The surface this binder covers is a patchwork of helices, strands and loops, with hydrophobic side chains lying among charged ones. It belongs to a deazaflavin-dependent oxidoreductase of the nitroreductase family, from Actinomycetes, and the binder is a three-helix miniprotein of 71 residues. All structures and binding outcomes here are computed, not measured.

Target sequence: MPLSDAITALGAKALRTRWVVRAPIHLYRNGFGFLFGSRMLMIEHIGRRTGQPRYVVLEVVDHPVPDQYVIVSGFGREAQWYRNIEAHPNVRVWIGTHRALSATATPMTDEDSAAALDHYIREHPAAWKNLRATIERATGAPVDTLPMVRLDVPAH

Starting binder: SSSSFIEYIRLVFFVFTRLAEAYDDDDDEDNPERDEAAARLLEALASGDKEKVQERLAELYRIALERRSRR

Computed backbone of the complex, before any changes:
Amino acid sequence: MPLSDAITALGAKALRTRWVVRAPIHLYRNGFGFLFGSRMLMIEHIGRRTGQPRYVVLEVVDHPVPDQYVIVSGFGREAQWYRNIEAHPNVRVWIGTHRALSATATPMTDEDSAAALDHYIREHPAAWKNLRATIERATGAPVDTLPMVRLDVPAH
Amino acid sequence: SSSSFIEYIRLVFFVFTRLAEAYDDDDDEDNPERDEAAARLLEALASGDKEKVQERLAELYRIALERRSRR
């Protein structure tokens, strides 16, 4: 097989993968968020430099009361969505059958983040074991904390 | 067995949760290294090799973390 054909084939597979992995954003935007249940949500966050709306699908760590959701930044405080909500905390949320709900995103204190992580570990120990192992293998350092964000979504 | 099937479904959910966050719109610059790592991760998932899935996940995470540190 010529090298150029192998490179082209890998590139085509990578592009199809990108399309598949991004499909949840399109599903949420088109009213199919119910497919993802209560374990995920999508936020619209505003690009802090561009002012443009951006979309990310995130894991729900906790839903302690009807108008609050807790989400986690698996990529830490340097994640673009995390930095964007710090600069512009007014976001929109898609979860289940709810679409484009206005919400306020608040980075949680270290104390509250630790409590949320404890909750996550109790509810999803296998997911935590995998996430911890992934991050520690990637960084070469123990995972002490993960940044958590509270989404306040007014009752409706 | 149903136990083995449930464990695989949990792994699939976990992998797609990590991929969904890695594909944030604001990180939507052309990134062929991430896209290739994601493709390899999905191949590992399809094979059912849990250790290989863990290796490919760590590769994806490293790529995503390195890109953000560059600004």
């Amino acid at each position: 097989m010529p090298l150029s054909d192998a490179i082209t084939a890998l590139g085509a597979k990578a592009l199809r993968t990108r399309w598949v992995v991004r499909a949840p954003i399109h599903l949420y935007r088109n009213g199919f968020g119910f497919l993802f249940g209560s374990r995920m949500l999508m936020i619209e966050h505003i690009g802090r430099r561009t002012g443009q709306p951006r979309y990310v699908v995130l894991e729900v760590v906790d839903h302690p009361v009807p108008d609050q959701y807790v989400i986690v930044s698996g990529f830490g405080r340097e994640a673009q969505w995390y930095r964007n909500i710090e600069a512009h905390p007014n976001v929109r949320v898609w979860i289940g059958t709810h679409r484009a709900l206005s919400a306020t995103a608040t980075p949680m204190t270290d104390e509250d983040s630790a409590a949320a992580l404890d909750h996550y570990i109790r509810e999803h120990p296998a997911a935590w074991k995998n996430l911890r192992a992934t991050i520690e293998r990637a960084t070469g350092a123990p995972v002490d904390t993960l940044p958590m964000v509270r989404l306040d979504v007014p009752a409706h | 067995s149903s136990s083995s099937f449930i464990e695989y479904i949990r792994l699939v959910f976990f992998v797609f949760t990590r991929l969904a966050e890695a594909y944030d719109d604001d990180d939507d610059e052309d990134n062929p290294e991430r896209d290739e790592a994601a493709a390899r991760l999905l191949e590992a998932l399809a094979s059912g090799d849990k250790e290989k899935v863990q290796e490919r996940l760590a590769e994806l995470y490293r790529i995503a973390l390195e890109r953000r540190s560059r600004r």

Each mutant carries swaps in the binder and is compared with the current lead, initially the starting design.

## Mutant 1

Q: Is R18S + Y61I tolerated without loss of affinity?

A: Yes, predicted affinity is about unchanged. In binder helix 1, Ser18 gives up arginine's salt bridge to target Glu59. In helix 3, Ile61 loses tyrosine's hydrogen bond to the target's Gly74 backbone but still packs against Phe75. Neither polar link seems essential.

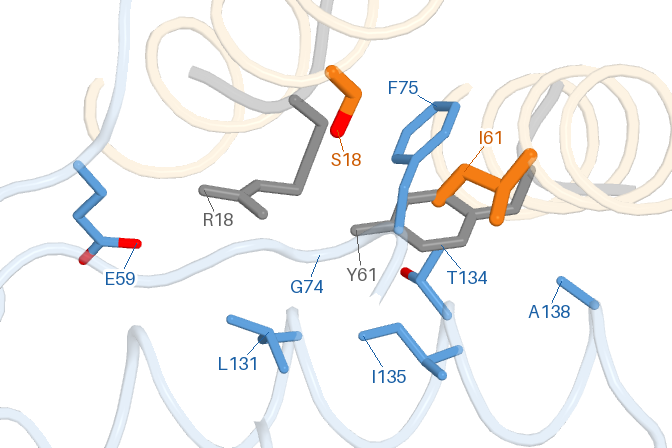
Y61I and R18S near target Glu59, Gly74 and Phe75, with old side chains gray, new ones orange and target residues blue. Each close-up shows one of several predicted models, with close polar atoms joined by dashes; the text counts only contacts that most of the models share.

## Mutant 2

Q: How does Y23F + R68T compare with the current lead?

A: It is predicted to underperform. Binder Phe23 keeps target Val21 but loses tyrosine's contacts with Arg18 and Arg22. Binder Thr68, shorter than arginine, reaches target Glu78 but no longer Phe75 or Ala79. Either loss could be responsible.

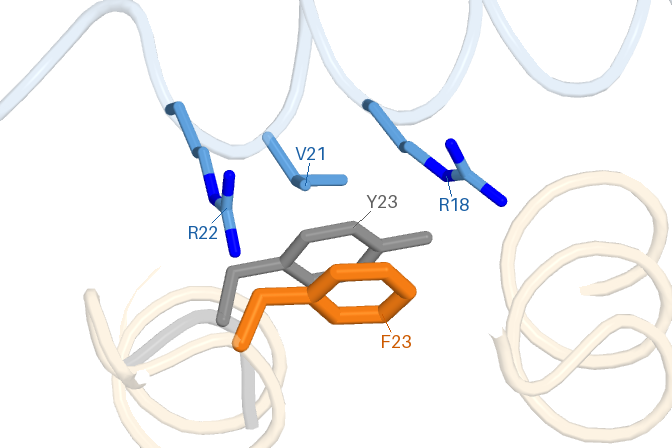
Y23F beside target Arg18, Val21 and Arg22.

## Mutant 3

Q: Does D27G + A64W hurt or help binding?

A: It helps, by prediction, and becomes the current lead. Binder Trp64, in helix 3, packs against target Phe75 and Glu78, where alanine reached only Phe75. In the binder's loop, Gly27 drops aspartate's contact with target Gln80. The broad indole plausibly covers more surface, though glycine's flexibility may also contribute.

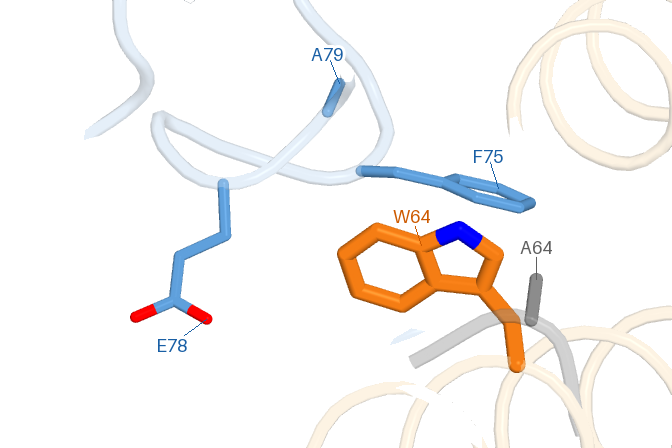
A64W beside target Phe75, Glu78 and Ala79.

## Mutant 4

Q: Does affinity survive R18F + A39E?

A: Yes, at about the same predicted level. Binder Phe18 trades the salt bridge with target Glu59 for packing on Phe75 and Thr134. In binder helix 2, Glu39 rests against target Lys13 and Thr17, which alanine only grazed. The lead is unchanged.

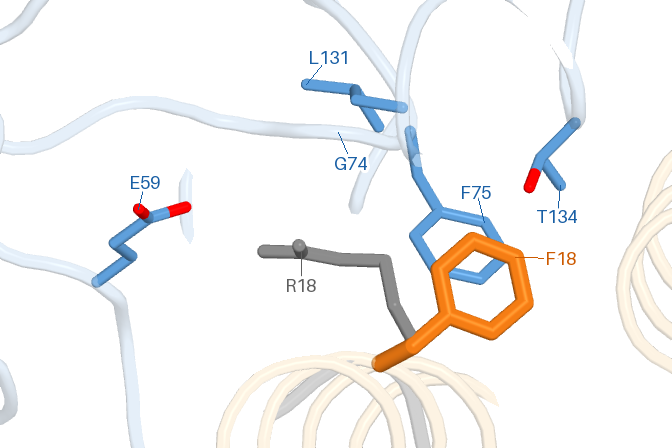
R18F among target Glu59, Phe75 and Thr134.

## Mutant 5

Q: How does E7S + F16Q + T17V + D24E measure up?

A: It probably matches the lead. Binder position 7 makes no lasting contact, and Gln16 loosens phenylalanine's packing on target Val20 and Pro24. Binder Val17 adds target Met40 and Val57, perhaps compensating. Binder Glu24, still an acid, preserves aspartate's bonds to target His45 and Arg54.

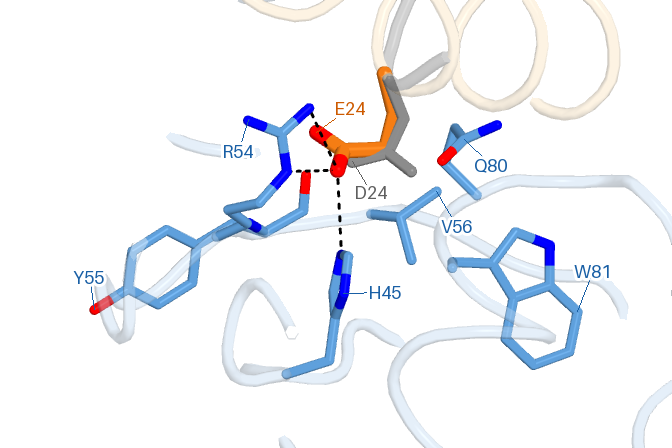
D24E beside target His45, Arg54 and Val56.

## Mutant 6

Q: Is binding hurt or helped by R10E + F13R + F16I + E21Q?

A: It is predicted to be helped, and this mutant takes the lead. Reversing the charge at binder position 10 creates a salt bridge with target Arg39. Binder Arg13 keeps phenylalanine's contact with target Met40, though it brings a like charge near Arg39, and binder Ile16 holds target Pro24 but releases Val20.

Binder Gln21 loses glutamate's hydrogen bond to the target's Gly74 backbone and lies against Val56, Leu58 and Phe75, where a neutral amide should be easier to bury than an acid. That and the salt bridge are plausible causes, but no swap is tested alone.

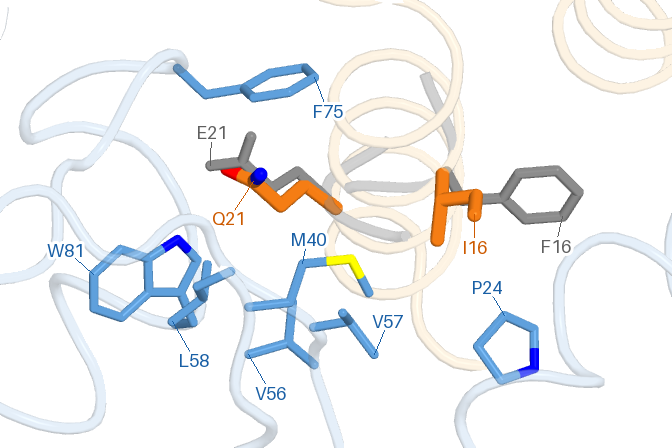
E21Q and F16I near target Pro24, Val56, Leu58 and Phe75.

## Mutant 7

Q: Is A20S + A39E tolerated?

A: Yes, with predicted affinity much the same. Binder Ser20 retains alanine's packing on target Val57 and adds a hydrogen bond to its backbone, which may only repay the cost of taking the hydroxyl out of water. Binder Glu39 touches target Lys13 and Thr17, as alanine does.

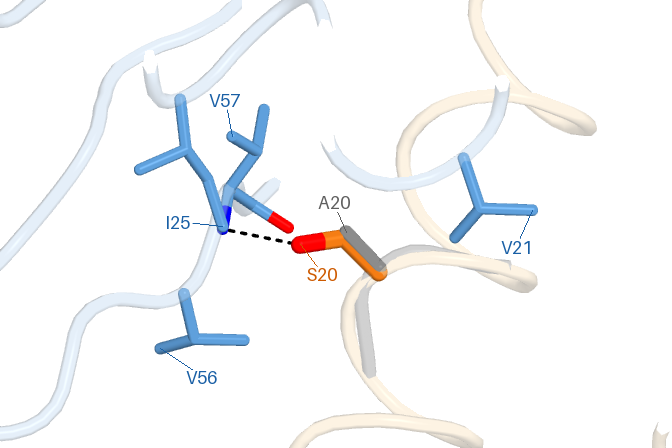
A20S beside target Val57.

## Mutant 8

Q: Where does L11F + G27V + Y61F + R62Y stand against the current lead?

A: Far below it in predicted binding. Binder Tyr62 keeps target Ala138 but loses arginine's hydrogen bond to the Arg137 backbone. Binder Phe61 retains tyrosine's packing, and Phe11 settles against target Asn130. Binder Val27 has no lasting contact and might strain a loop that suits glycine. The contacts do not readily explain so large a drop.

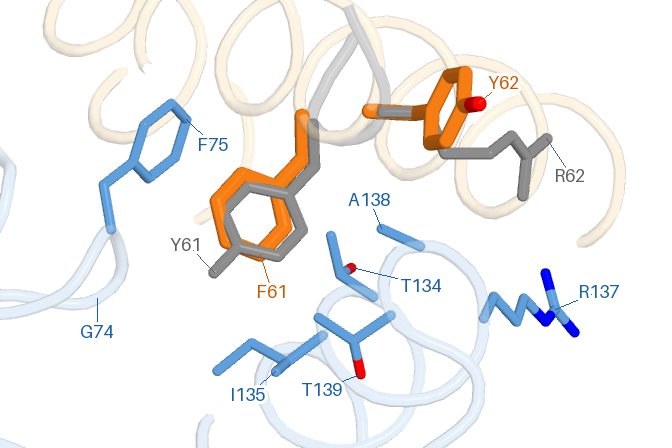
Y61F and R62Y near target Phe75, Ile135, Arg137 and Ala138.

## Mutant 9

Q: Does T17V + A20S help or hurt?

A: Neither, by prediction. Valine has nearly threonine's shape, and at binder position 17 it meets the same target residues: Met40, Val57, Leu58 and Glu59. Shape seems to matter more here than the hydroxyl. Binder Ser20 again bonds to the target's Val57 backbone.

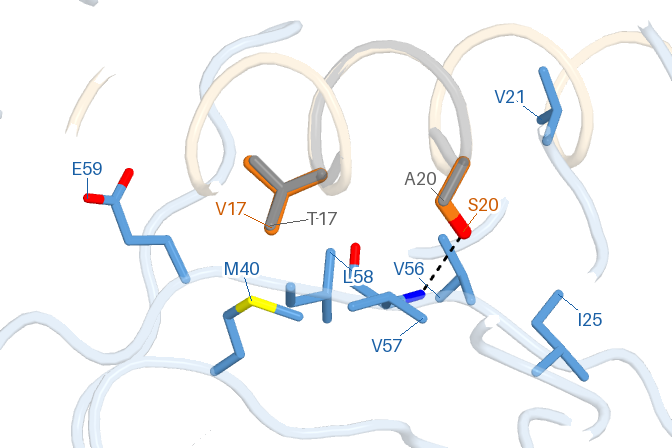
T17V and A20S against target Met40, Val57, Leu58 and Glu59.

## Mutant 10

Q: Can the binder take A22V + A39L without losing affinity?

A: Yes, predicted affinity holds level. Binder Val22 packs on target Phe75 as alanine does, while binder Leu39 keeps target Lys13 and loses Thr17. The extra hydrophobic bulk finds no new partners.

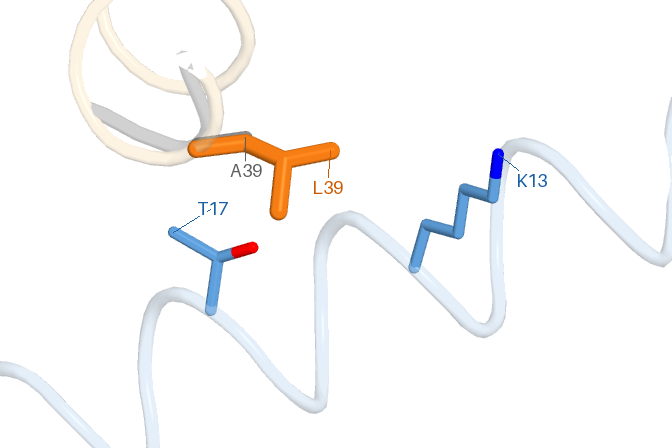
A39L beside target Lys13 and Thr17.

## Mutant 11

Q: How does R18F + D28G compare with the lead?

A: It probably matches it. Binder Phe18 replaces arginine's hydrogen bond to the target's Gly74 backbone with packing on Thr134, while staying against Phe75. Binder loop position 28 only brushes the target as either aspartate or glycine.

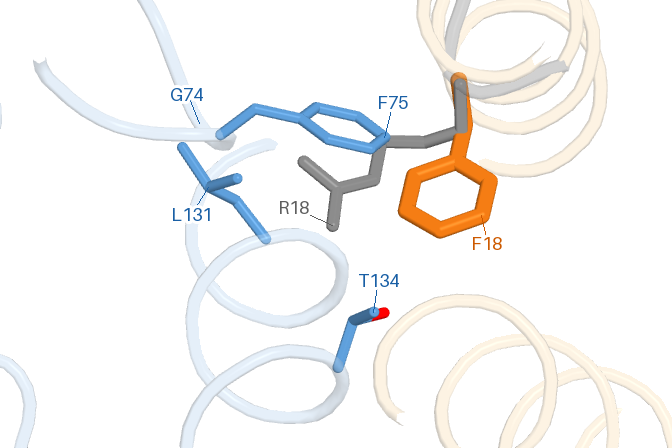
R18F near target Gly74, Phe75 and Thr134.

## Mutant 12

Q: Does D35V + E51M + Q54S + A58L hurt or help binding?

A: It hurts predicted binding badly. Binder Val35 forfeits a salt bridge to target Arg18, and binder Met51 forfeits one to Arg137. Binder Ser54 hydrogen-bonds to target Arg137 instead of Asn130, while Leu58 puts more bulk against Arg137 and Ala138. Removing acids that face arginines is a likely cause, though the swaps cannot be separated.

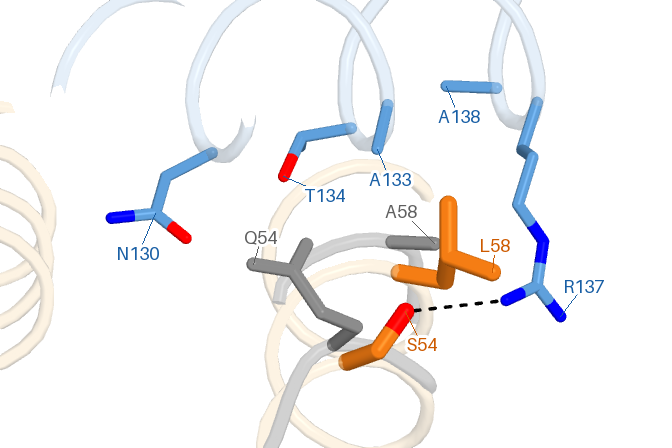
A58L and Q54S near target Asn130, Arg137 and Ala138.

## Mutant 13

Q: Is affinity preserved with R18F + K50E?

A: Yes, it is predicted to stay about the same. Binder Phe18 again lies on target Phe75 and Thr134. Binder Glu50 forms a salt bridge with target Lys129, where lysine had no steady partner. Such a pair at the rim may be too exposed to water to add much.

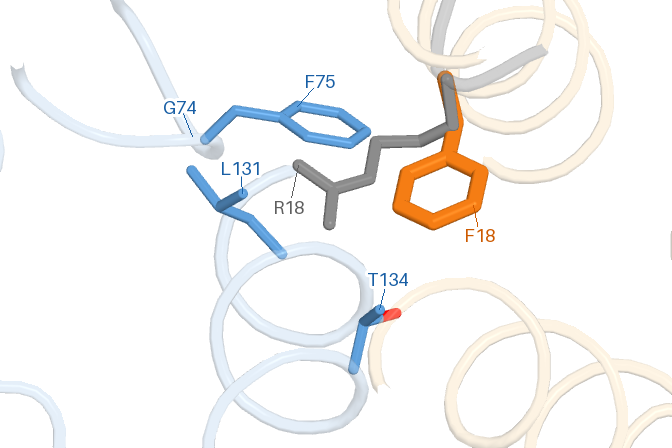
R18F beside target Phe75 and Thr134.

## Mutant 14

Q: How does D28G + E55Q fare against the lead?

A: Probably about equally. Binder position 28 shifts from skimming target Arg54 to skimming Arg18, and position 55 only grazes target Arg137 before and after. These acids are weakly engaged, so their charge likely matters little.

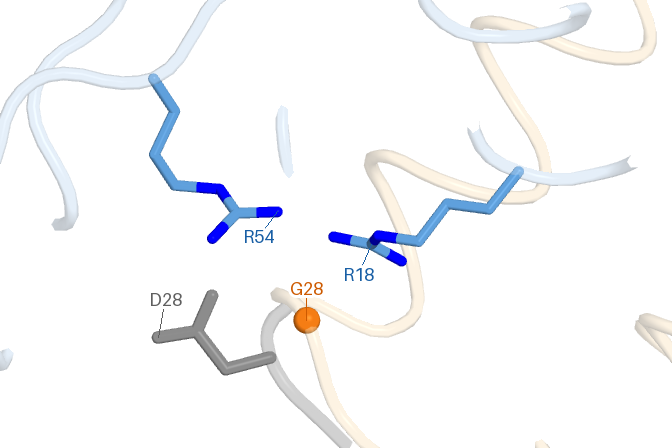
D28G near target Arg18 and Arg54.

## Mutant 15

Q: Is binding helped or hurt by E10D + R18H + D25N + A58N?

A: Neither, in the prediction. Binder Asp10 is shorter and loses target Ala126, but keeps the Arg39 salt bridge. Binder His18 stays on target Phe75, and Asn25 preserves aspartate's bond to the Gln80 backbone. Binder Asn58 adds hydrogen bonds to the backbone of target Ala133 and Thr134, so this position can accept more than alanine.

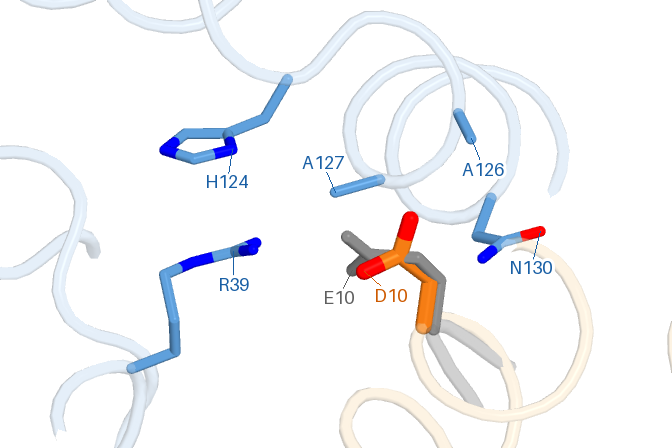
E10D near target Arg39 and Ala126.

## Mutant 16

Q: Is F5L + T17V + R18F + L57A tolerated without loss of affinity?

A: Yes, with little predicted change. Binder position 5 stays off the interface, Val17 keeps threonine's contacts, and Phe18 returns to target Phe75 and Thr134. Binder Ala57 still touches target Thr134, suggesting that leucine's length is dispensable.

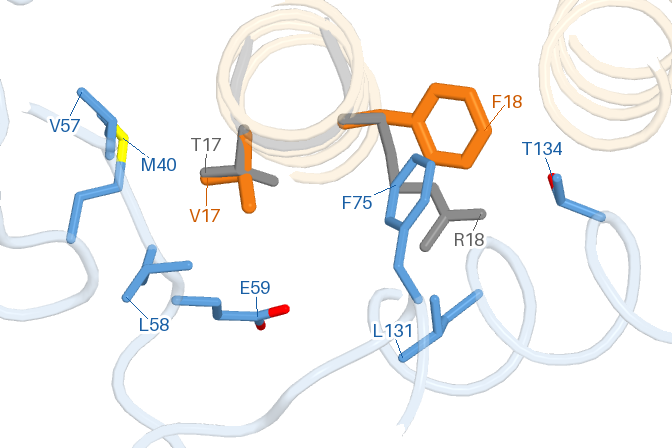
T17V and R18F near target Met40, Leu58, Phe75 and Thr134.

## Mutant 17

Q: How does L11R + R18V + Y23W + R62K compare with the current lead?

A: It probably matches it. Binder Arg11, like leucine, only skims target Asn130, and Val18 stays on Phe75. Binder Trp23 keeps target Val21 but loses the target's Arg18. Binder Lys62 gives up the bond to the target's Arg137 backbone, so that loss alone is unlikely to explain mutant 8.

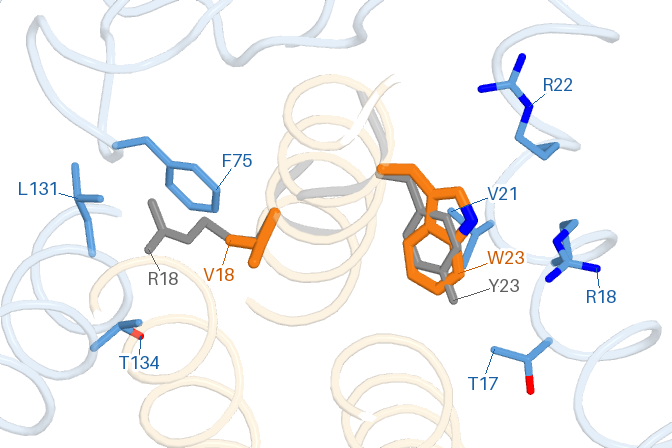
Y23W and R18V near target Arg18, Val21 and Phe75.

## Mutant 18

Q: Does R18I + E55R hurt or help?

A: Neither is predicted. Binder Ile18 packs on target Phe75 without arginine's bond to Gly74. Binder Arg55 reverses a charge yet, like glutamate, hardly meets target Arg137, which may be why it costs nothing evident.

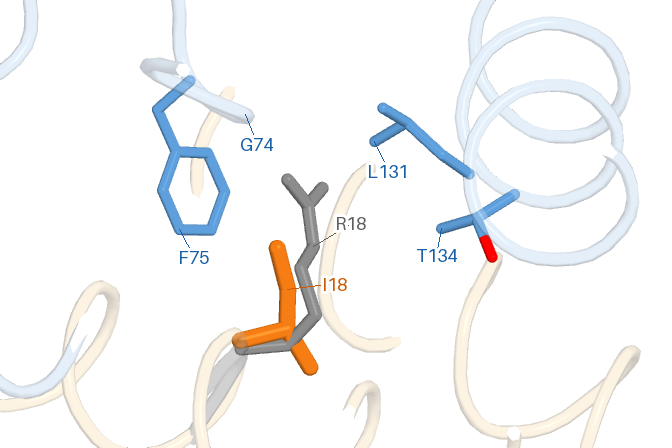
R18I beside target Gly74 and Phe75.

## Mutant 19

Q: Does affinity withstand R62M + R68K?

A: Yes, it is predicted to be about unchanged. Binder Met62 loses the bond to the target's Arg137 backbone but still packs on Ala138. Binder Lys68, long and positive like arginine, keeps the salt bridge to target Glu78.

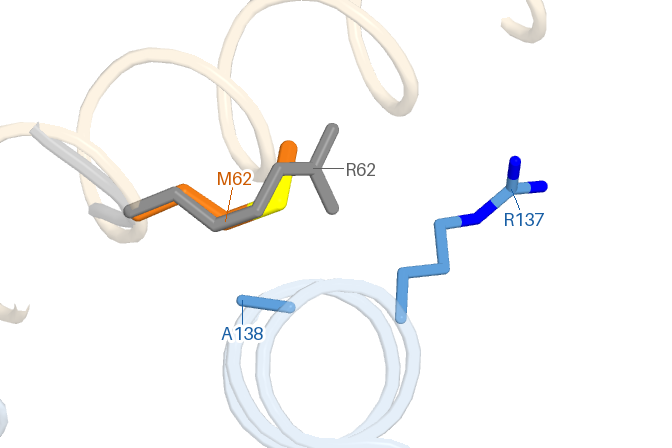
R62M beside target Arg137 and Ala138.

## The best design

Mutant 6 is the best overall, with predicted binding far better than the start and a confidently modelled interface. It carries D27G + A64W from mutant 3, together with R10E + F13R + F16I + E21Q.

Final binder: SSSSFIEYIELVRFVITRLAQAYDDDGDEDNPERDEAAARLLEALASGDKEKVQERLAELYRIWLERRSRR

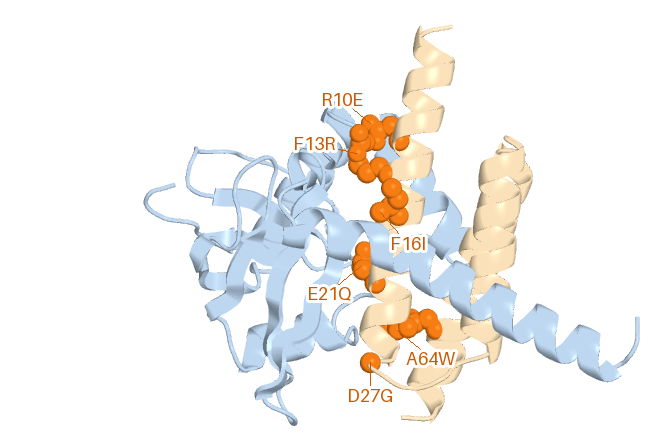
The final complex, with the target pale blue, the binder pale orange and side chains that differ from the start as orange spheres.

## What this target wants

The predictions favor covering the hydrophobic patch around target Val56, Val57, Leu58 and Phe75. Binder helix 1 supplies threonine or valine at 17, a small residue at 20 and neutral glutamine at 21, while helix 3 brings Tyr61 and Trp64 against Phe75. Nearby, binder Phe14 lies on target Leu131 and Tyr23 on Val21. Binder position 18 is permissive, taking polar, aliphatic and aromatic side chains.

Around this patch, the favored designs place acids opposite target arginines: binder position 10 at Arg39, 24 at Arg54, 35 at Arg18 and 51 at Arg137. A long basic side chain at binder position 68 suits target Glu78. Extra polar bonds from binder positions 20, 50 and 58 bring no clear predicted gain.

Because the swaps come in groups, the cautions apply to combinations. The predictions disfavor removing the binder's acids at 35 and 51 while altering 54 and 58, and shortening 68 alongside Phe23. They also disfavor replacing the loop's Gly27 with valine while introducing Phe11, Phe61 and Tyr62.